Researcher: The binder covers a mostly helical surface, edged by strands and a loop, on a Staphylococcaceae type II toxin-antitoxin toxin of the death-on-curing family.

The target sequence, possibly one domain, is: MTIESPKQEVYGRELYPTLKLKAANLYRNIIIKHIFFNGNKRTAVNALYVFLRLNGVTLTVGPDEFTEYTVRVATDKIEEKEIAEWLALHTKCTD

The starting antibody Fv is: VH: EVQLQESGPGLVKPSETLSLTCTVSGDVGRYYHYNWIRQPPGRALEWMGYIYYSGTTSYSLSLRSRITISRDTSKNQYSLRLSSVTAADTAMYYCALAPAGRDRKFYWGQGTTVTVSS VL: DIVLTQSPSSLSASVGDRVTITCRASESLSGFGENFLHWFQQKPGKAPKLLIYLADNLQSGVPSRFSGSGSGTDFTLTISSLQPEDFATYYCQQSYSNLVTFGQGTKLEIK

Modelled complex:
Amino acid sequence: MTIESPKQEVYGRELYPTLKLKAANLYRNIIIKHIFFNGNKRTAVNALYVFLRLNGVTLTVGPDEFTEYTVRVATDKIEEKEIAEWLALHTKCTD
Amino acid sequence: EVQLQESGPGLVKPSETLSLTCTVSGDVGRYYHYNWIRQPPGRALEWMGYIYYSGTTSYSLSLRSRITISRDTSKNQYSLRLSSVTAADTAMYYCALAPAGRDRKFYWGQGTTVTVSS
Amino acid sequence: DIVLTQSPSSLSASVGDRVTITCRASESLSGFGENFLHWFQQKPGKAPKLLIYLADNLQSGVPSRFSGSGSGTDFTLTISSLQPEDFATYYCQQSYSNLVTFGQGTKLEIK
Repeated sequence: MTIESPKQEVYGRELYPTLKLKAANLYRNIIIKHIFFNGNKRTAVNALYVFLRLNGVTLTVGPDEFTEYTVRVATDKIEEKEIAEWLALHTKCTD
Repeated sequence: EVQLQESGPGLVKPSETLSLTCTVSGDVGRYYHYNWIRQPPGRALEWMGYIYYSGTTSYSLSLRSRITISRDTSKNQYSLRLSSVTAADTAMYYCALAPAGRDRKFYWGQGTTVTVSS
Repeated sequence: DIVLTQSPSSLSASVGDRVTITCRASESLSGFGENFLHWFQQKPGKAPKLLIYLADNLQSGVPSRFSGSGSGTDFTLTISSLQPEDFATYYCQQSYSNLVTFGQGTKLEIK
């Protein structure tokens, strides 16, 4: 399992010191910028999955529930910190 | 400590509506499915449906035309209504809280028996 | 509806035996690198208890003699050395779909 430890941040540099915050940022940006692609929600799901897997983390939520959550992120404009919190409860380290 | 308690009539007449309430003591946080699961005497577990913390519901296909699950978050309760019951609906009824994903506890009520009989 | 078929429907075994129960799904339960199949134990008169989640992960507090394996449509629960307290009915359950289903159960009796 590889989880990037939080780092002390020099003022103004990195706002996402943990893997879950980086994953939430990536995922949310794809969802919110839906004006560029049909199927932005599907693209966001796949990108999140790939990012997590490359870092030794898998999703523990089934496909139907994950799709429903992705729709809610888009409609409710769920913020990155809340998405990171959700990820903490819906992921596990592989092995 | 989270505890679940089923309540409601133990005897329901055929063609009437079965109505149960599950009272949840304590706080499980977000991202739980609030389930109803039943088990006829000597038979397998049957998932009936859930309500998600967001208010979204999902119902088994066999019961979809007769079932409603609703939640009163102010009372920390959720309920089951099953209309037009027959003897085939005689069962032990469980309420259960299942987390999405894993690493959090499942919570089960002790169950309440409902008999459908004249 | 995803149908889960367990095999056998019942079996008898002696203390110390290795026991294997199977669950076959009517469609794949694989998603996002995980398999959304779970195993429950139910003793008479009690609510079910989770044993194994996501096919092969042991739930906290469950004895290590229990293990799960499989992927896609074919899954197995194994008890490596049967104990008297393992007399129970075992169910598989899938959460791949928001239409949740259970298998029909496997009753395990101790000889």

Modeller: All structures and binding effects here are model predictions, not laboratory measurements. Numbering runs sequentially along each chain. Binder residues are marked heavy or light, and unmarked residues belong to the target. Each step is compared with the parent, the best design so far.

Researcher: Would you keep heavy p.Tyr53Arg, in CDR-H2, or drop it?

Modeller: Drop it; predicted binding suffers badly. The tyrosine hydrogen-bonds to Arg72, whereas the variant has no reliable docking position. Placing another positive charge beside Arg72 plausibly causes repulsion.

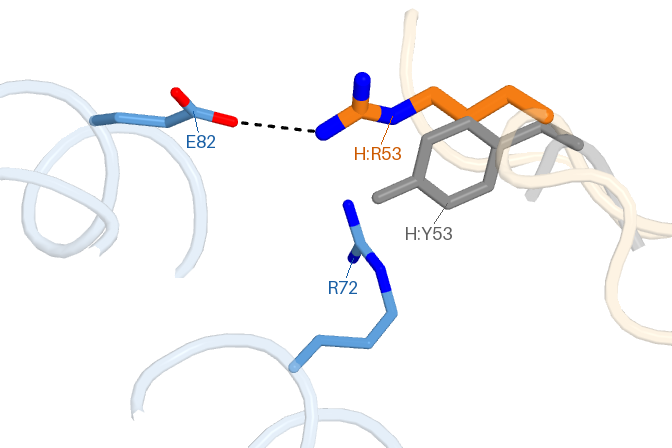
Heavy p.Tyr53Arg near Arg72 and Glu82, with the old side chain gray, the new orange and target residues blue. These views use one predicted model apiece and draw its polar contacts as dashes; a bond that most other predictions lack is treated as absent in the text.

Researcher: Up, down, or flat: binding after heavy p.Arg104Asn with light p.Glu34Arg and p.Ser97Lys?

Modeller: Down, by prediction. In CDR-L1, light Glu34 hydrogen-bonds to Thr58 and forms a salt bridge with Lys92; arginine loses both and brings like charges together. Heavy 104 in CDR-H3 leaves Leu89, while light Lys97 in CDR-L3 settles against Asp64. Repulsion may contribute, but no substitution is isolated.

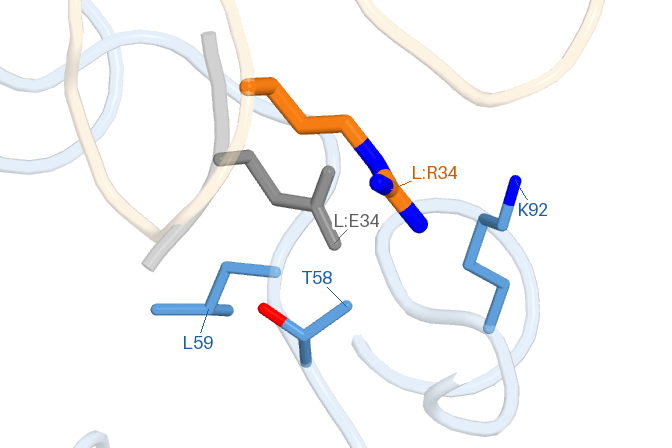
Light p.Glu34Arg with Thr58, Leu59 and Lys92.

Researcher: Can I order heavy p.Thr56Ser with light p.Glu34Gln and p.Ser95Thr without losing binding?

Modeller: Yes, predicted binding holds steady. Heavy Ser56 in CDR-H2 gains a hydrogen bond to Glu68. Light Gln34 still touches Thr58 but gives up the hydrogen bond and salt bridge, and light 95 in CDR-L3 only grazes Gly62 either way. Gains and losses may cancel, and the parent stays.

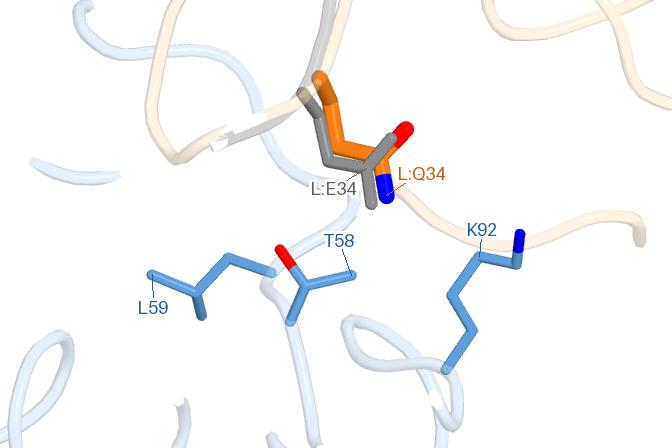
Light p.Glu34Gln with Thr58, Leu59 and Lys92.

Researcher: Give me a call on heavy p.Tyr31Met with light p.Phe32Leu and p.Tyr96Phe: keep, cut, or indifferent?

Modeller: Cut; modelled binding worsens sharply, with no trustworthy pose. In the parent, heavy Tyr31 in CDR-H1 lies against Trp86, Leu89 and His90. Light Phe32 in CDR-L1 nestles among Val45, Tyr49, Leu59, Pro63 and Phe66, and light Tyr96 in CDR-L3 covers Pro63. These largely nonpolar patches may need broad rings, though the blame can't be divided.

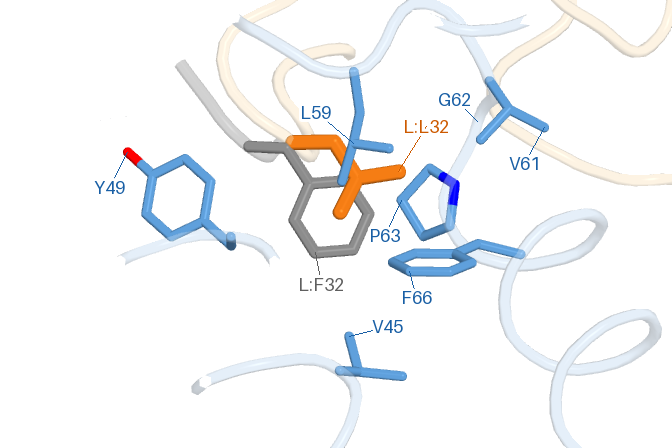
Light p.Phe32Leu, overlaid on the parent's pose, among Val45, Tyr49, Leu59, Pro63 and Phe66.

Researcher: True or false: light p.Glu34Asn strengthens binding.

Modeller: True, predicted binding improves, and this becomes the parent. Asparagine gives up the Lys92 salt bridge but keeps a hydrogen bond to Thr58 and adds one to the Leu59 backbone. A short amide, able to donate and accept hydrogen bonds, apparently suits this strand.

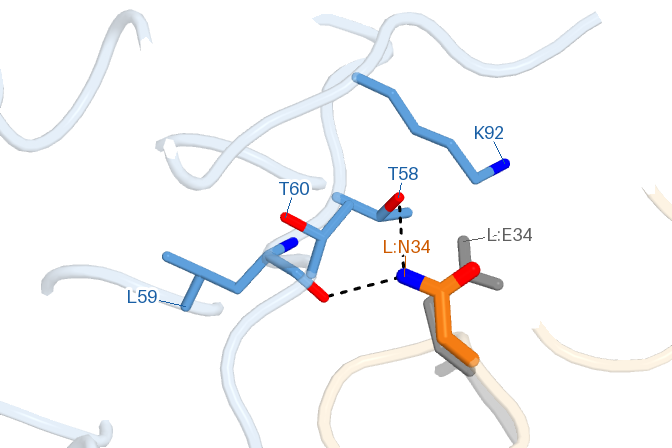
Light p.Glu34Asn with Thr58, Leu59, Thr60 and Lys92.

Researcher: Would you keep or drop heavy p.Arg30Gln and p.Thr56Glu with light p.Tyr96Glu?

Modeller: Drop them; predicted binding falls steeply and no dependable pose emerges. The set removes the Glu82 salt bridge of heavy Arg30 in CDR-H1, puts an acid where heavy Thr56 meets Glu68, and replaces the ring over Pro63 with a charge. Any of these could hurt.

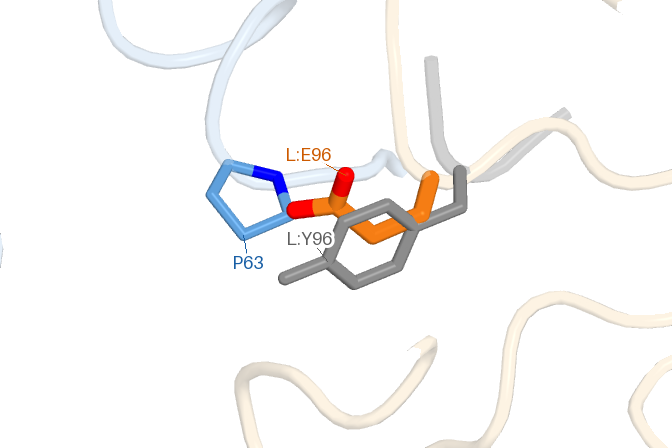
Light p.Tyr96Glu beside Pro63.

Researcher: Up, down, or flat after heavy p.Ala100Leu with light p.Asn57Tyr and p.Tyr96Ala?

Modeller: Far down in the prediction. Heavy Leu100 in CDR-H3 and light Tyr57 in CDR-L2 turn glancing contacts into closer ones, with Glu65 and Lys92 respectively, but light Ala96 scarcely reaches Pro63. Every set replacing light Tyr96 has fared badly, which suggests it matters, although it never changes alone.

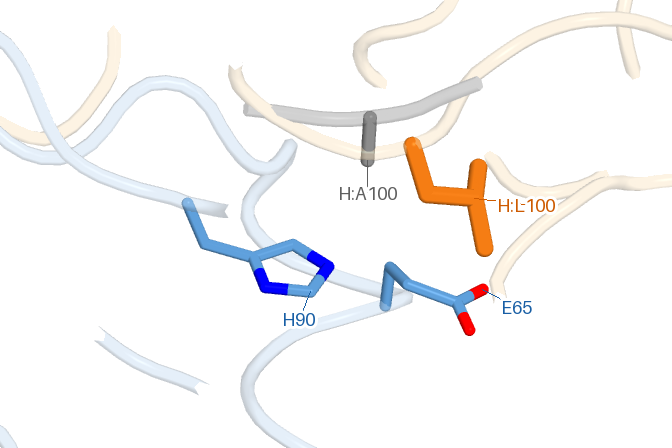
Heavy p.Ala100Leu with Glu65 and His90.

Researcher: Can I order light p.Phe32Tyr without losing binding?

Modeller: Yes, it is expected to hold steady. Tyrosine meets the same residues as phenylalanine, so this patch seems to tolerate the hydroxyl without rewarding it. The parent stays.

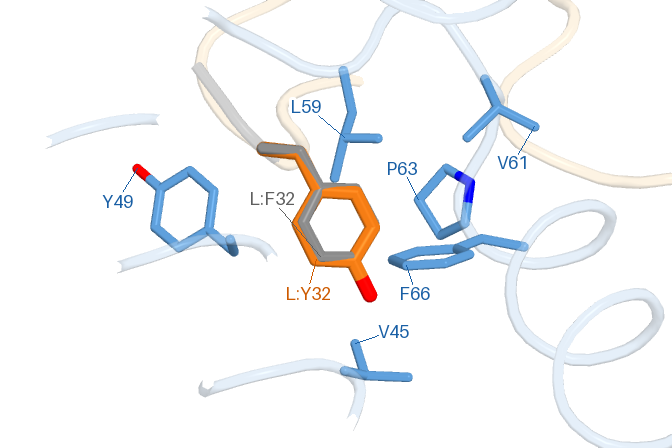
Light p.Phe32Tyr among Val45, Tyr49, Leu59, Pro63 and Phe66.

Researcher: Your call on heavy p.Tyr52Leu with light p.Gly33Glu and p.Asn98Glu?

Modeller: Cut; computed binding is much worse. Heavy 52 in CDR-H2 loses its hydrogen bond to Glu65. Light 98 in CDR-L3 loses its backbone hydrogen bond to Asp64 and brings a negative charge near Glu68. Light Glu33 in CDR-L1 gains a salt bridge to Arg53, but disruption along the acidic helix seems to outweigh it.

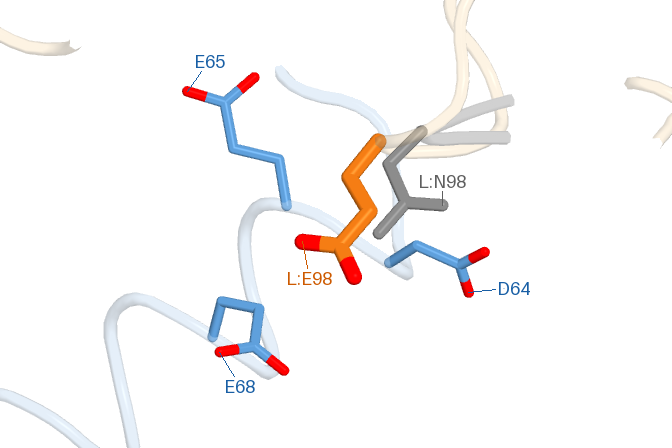
Light p.Asn98Glu with Asp64, Glu65 and Glu68.

Researcher: True or false: heavy p.Gly101Phe, in CDR-H3, strengthens binding.

Modeller: False; predicted binding is essentially unchanged. Glycine skims Thr60, Leu89 and His90, and the ring finds no lasting partner, so its bulk seems to add nothing. The parent stays.

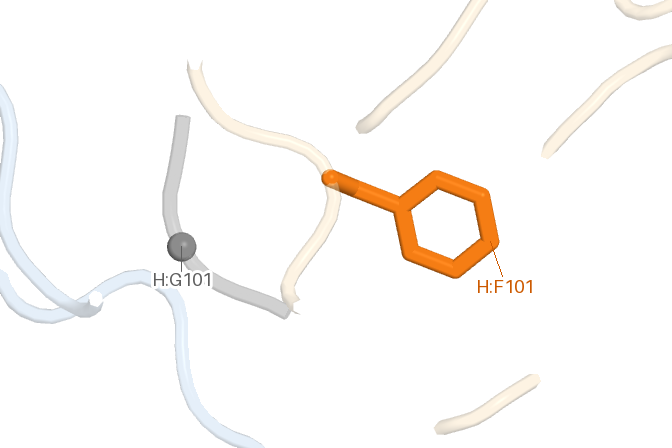
Heavy p.Gly101Phe, with the parent overlaid on the new pose and no target residue close enough to draw.

Researcher: Would you keep light p.Asn34Asp or drop it?

Modeller: Drop it; predicted binding suffers severely, and the pose becomes uncertain. Aspartate matches asparagine in size but lacks the amide donor that probably serves the Leu59 backbone. The original glutamate may be tolerated because its longer side chain carries the charge out to Lys92.

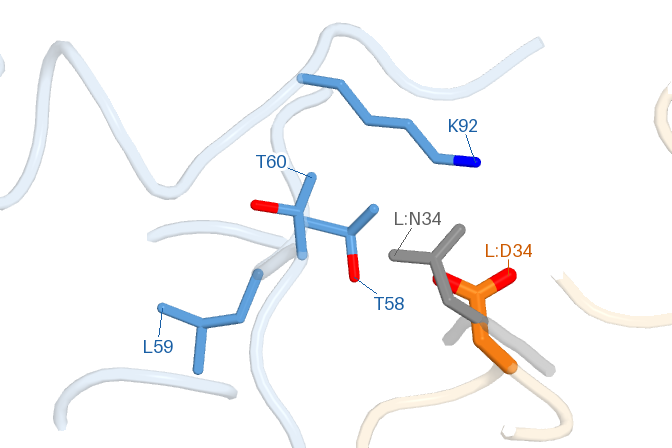
Light p.Asn34Asp with Thr58, Leu59, Thr60 and Lys92.

Researcher: Up, down, or flat after heavy p.Ala100Ser with light p.Phe32Tyr and p.Ser97Thr?

Modeller: Up, by prediction, and all three enter the parent. Heavy Ser100 hydrogen-bonds to Glu65 and His90, which alanine only brushes. Light Tyr32 keeps the ring contacts and adds a backbone-to-backbone hydrogen bond with Leu59, while light 97 loses its bond to Asp64. Since the tyrosine alone is neutral, heavy Ser100 is a plausible but unproven contributor.

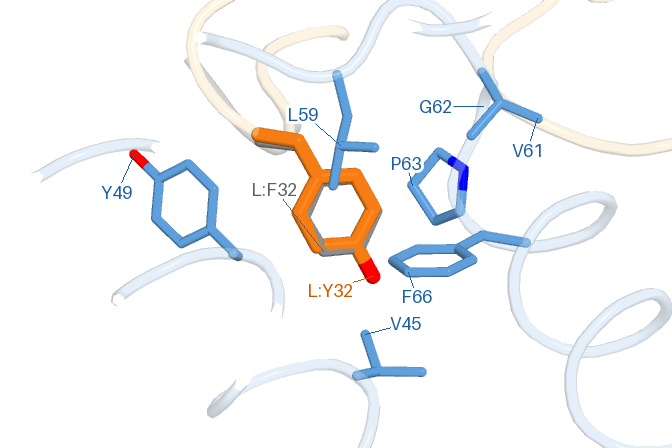
Light p.Phe32Tyr with Val45, Tyr49, Leu59, Pro63 and Phe66.

Researcher: Can I order light p.Leu54Asn, in CDR-L2, without losing binding?

Modeller: No, binding is predicted to drop. Leucine rests against Thr60, which asparagine hardly reaches. Nearby, the bond between light Tyr32 and Leu59 disappears, as does that between light Asn34 and Thr58. Despite some new hydrogen bonds, nonpolar support here appears preferable.

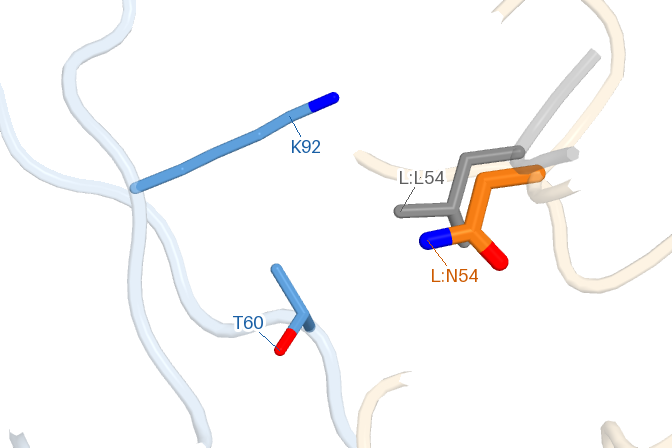
Light p.Leu54Asn with Thr60 and Lys92.

Researcher: Keep, cut, or indifferent on heavy p.Tyr53Ile and p.Gly101Tyr with light p.Phe36Tyr?

Modeller: Cut; modelled binding worsens greatly. Light Tyr36 in CDR-L1 keeps the contacts along Thr60 to Gly62 and adds a hydrogen bond to the Val61 backbone. Heavy 101 trades a backbone bond to Thr60 for contact with Leu89 and His90. However, heavy Ile53 lets go of Arg72, and heavy Tyr52 loses Glu65. Losing heavy Tyr53 is a likely cause, given the first step.

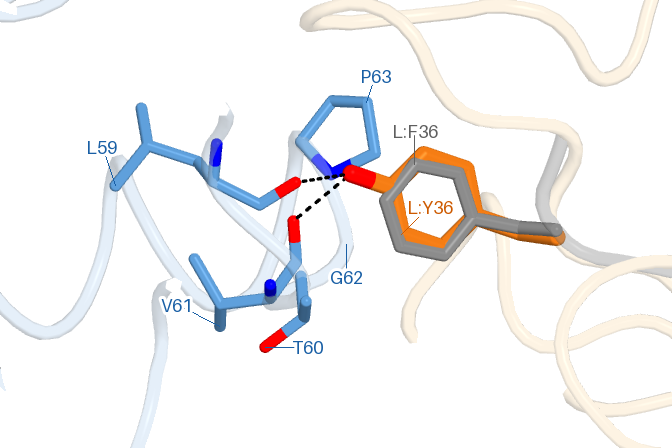
Light p.Phe36Tyr along Leu59, Thr60, Val61, Gly62 and Pro63.

Researcher: True or false: heavy p.Thr56Ser and p.Pro99Asn with light p.Gly31Ala strengthen binding.

Modeller: True, computed binding improves, giving a new parent. Heavy Ser56 hydrogen-bonds to Glu68, which threonine only grazes, and light Ala31 in CDR-L1 sets a methyl against Pro63. Heavy 99 in CDR-H3 has no stable target contact before or after, so any effect is probably indirect. Heavy Ser56 also appears in an earlier neutral set, and the credit stays shared.

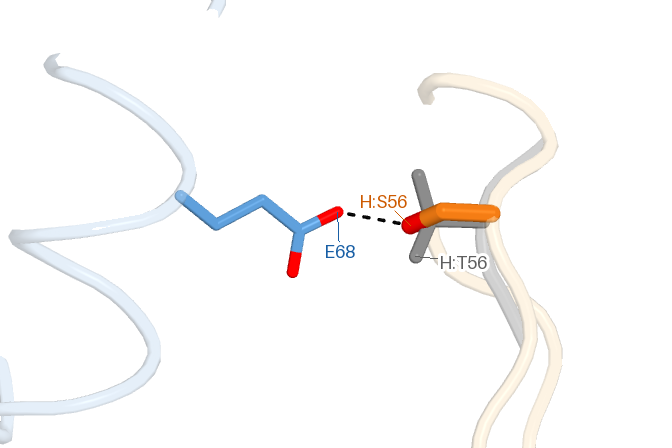
Heavy p.Thr56Ser beside Glu68.

Researcher: Would you keep heavy p.His33Arg, in CDR-H1, or drop it?

Modeller: Either way; predicted binding doesn't shift, so the parent stays. Histidine leans on Glu65, and arginine forms a salt bridge with it. The cost of stripping water from the charges may offset their attraction.

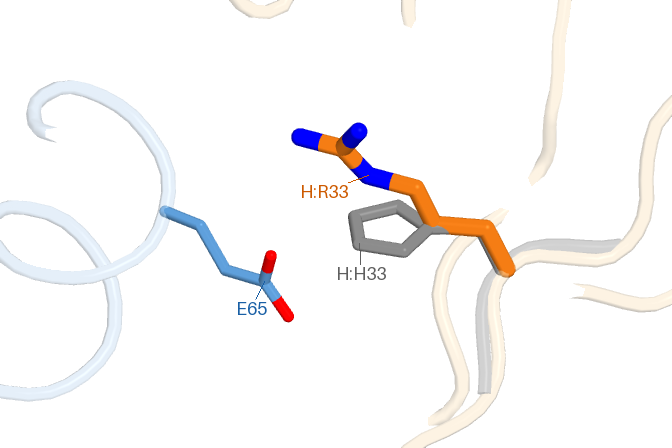
Heavy p.His33Arg beside Glu65.

Researcher: Up, down, or flat after heavy p.Tyr31Ser and p.Gly101Phe with light p.Asn98Leu?

Modeller: Down, in the model. Heavy Ser31 keeps only faint contact with Trp86 and His90, although heavy Phe101 now reaches Leu89 and His90. Light Leu98 preserves the backbone bond to Asp64, but heavy Tyr52 loses Glu65 and Glu68. The new ring may not compensate for the missing one, though these effects aren't separable.

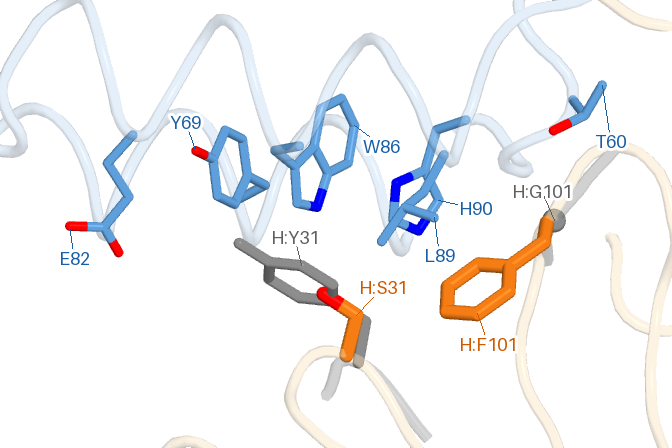
Heavy p.Tyr31Ser and p.Gly101Phe with Thr60, Trp86, Leu89 and His90.

Researcher: Which design comes out best?

Modeller: The one carrying heavy p.Thr56Ser, p.Pro99Asn and p.Ala100Ser with light p.Gly31Ala, p.Phe32Tyr, p.Glu34Asn and p.Ser97Thr. It is predicted to bind far better than the start, with a confidently modelled interface.

Its sequence is: VH: EVQLQESGPGLVKPSETLSLTCTVSGDVGRYYHYNWIRQPPGRALEWMGYIYYSGSTSYSLSLRSRITISRDTSKNQYSLRLSSVTAADTAMYYCALANSGRDRKFYWGQGTTVTVSS VL: DIVLTQSPSSLSASVGDRVTITCRASESLSAYGNNFLHWFQQKPGKAPKLLIYLADNLQSGVPSRFSGSGSGTDFTLTISSLQPEDFATYYCQQSYTNLVTFGQGTKLEIK

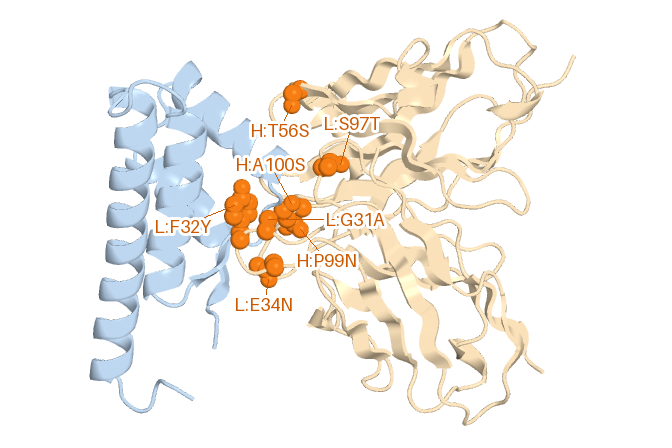
The whole final complex, with the target pale blue, the binder pale orange and side chains differing from the start as orange spheres.

Researcher: What does this target want from a binder?

Modeller: The predictions favor aromatic rings over its nonpolar patches: phenylalanine or tyrosine at light 32, light Tyr96 over Pro63, light Phe36 along the loop, and heavy Tyr31 against Trp86, Leu89 and His90. The polar side is served by heavy Tyr53 at Arg72, heavy Tyr52 at Glu65 and heavy Arg30 at Glu82. Support for most of these comes from combined substitutions.

Single substitutions make the clearest case for heavy Tyr53, a short neutral amide at light 34 and leucine at light 54. Small hydroxyls at heavy 56 and 100 and alanine at light 31 accompany predicted gains.

The predictions discourage arginine facing Arg72, aspartate at light 34 and, less certainly, acids near Glu68 or shrinking the interface rings. An added salt bridge or bulky side chain does not by itself promise better predicted binding.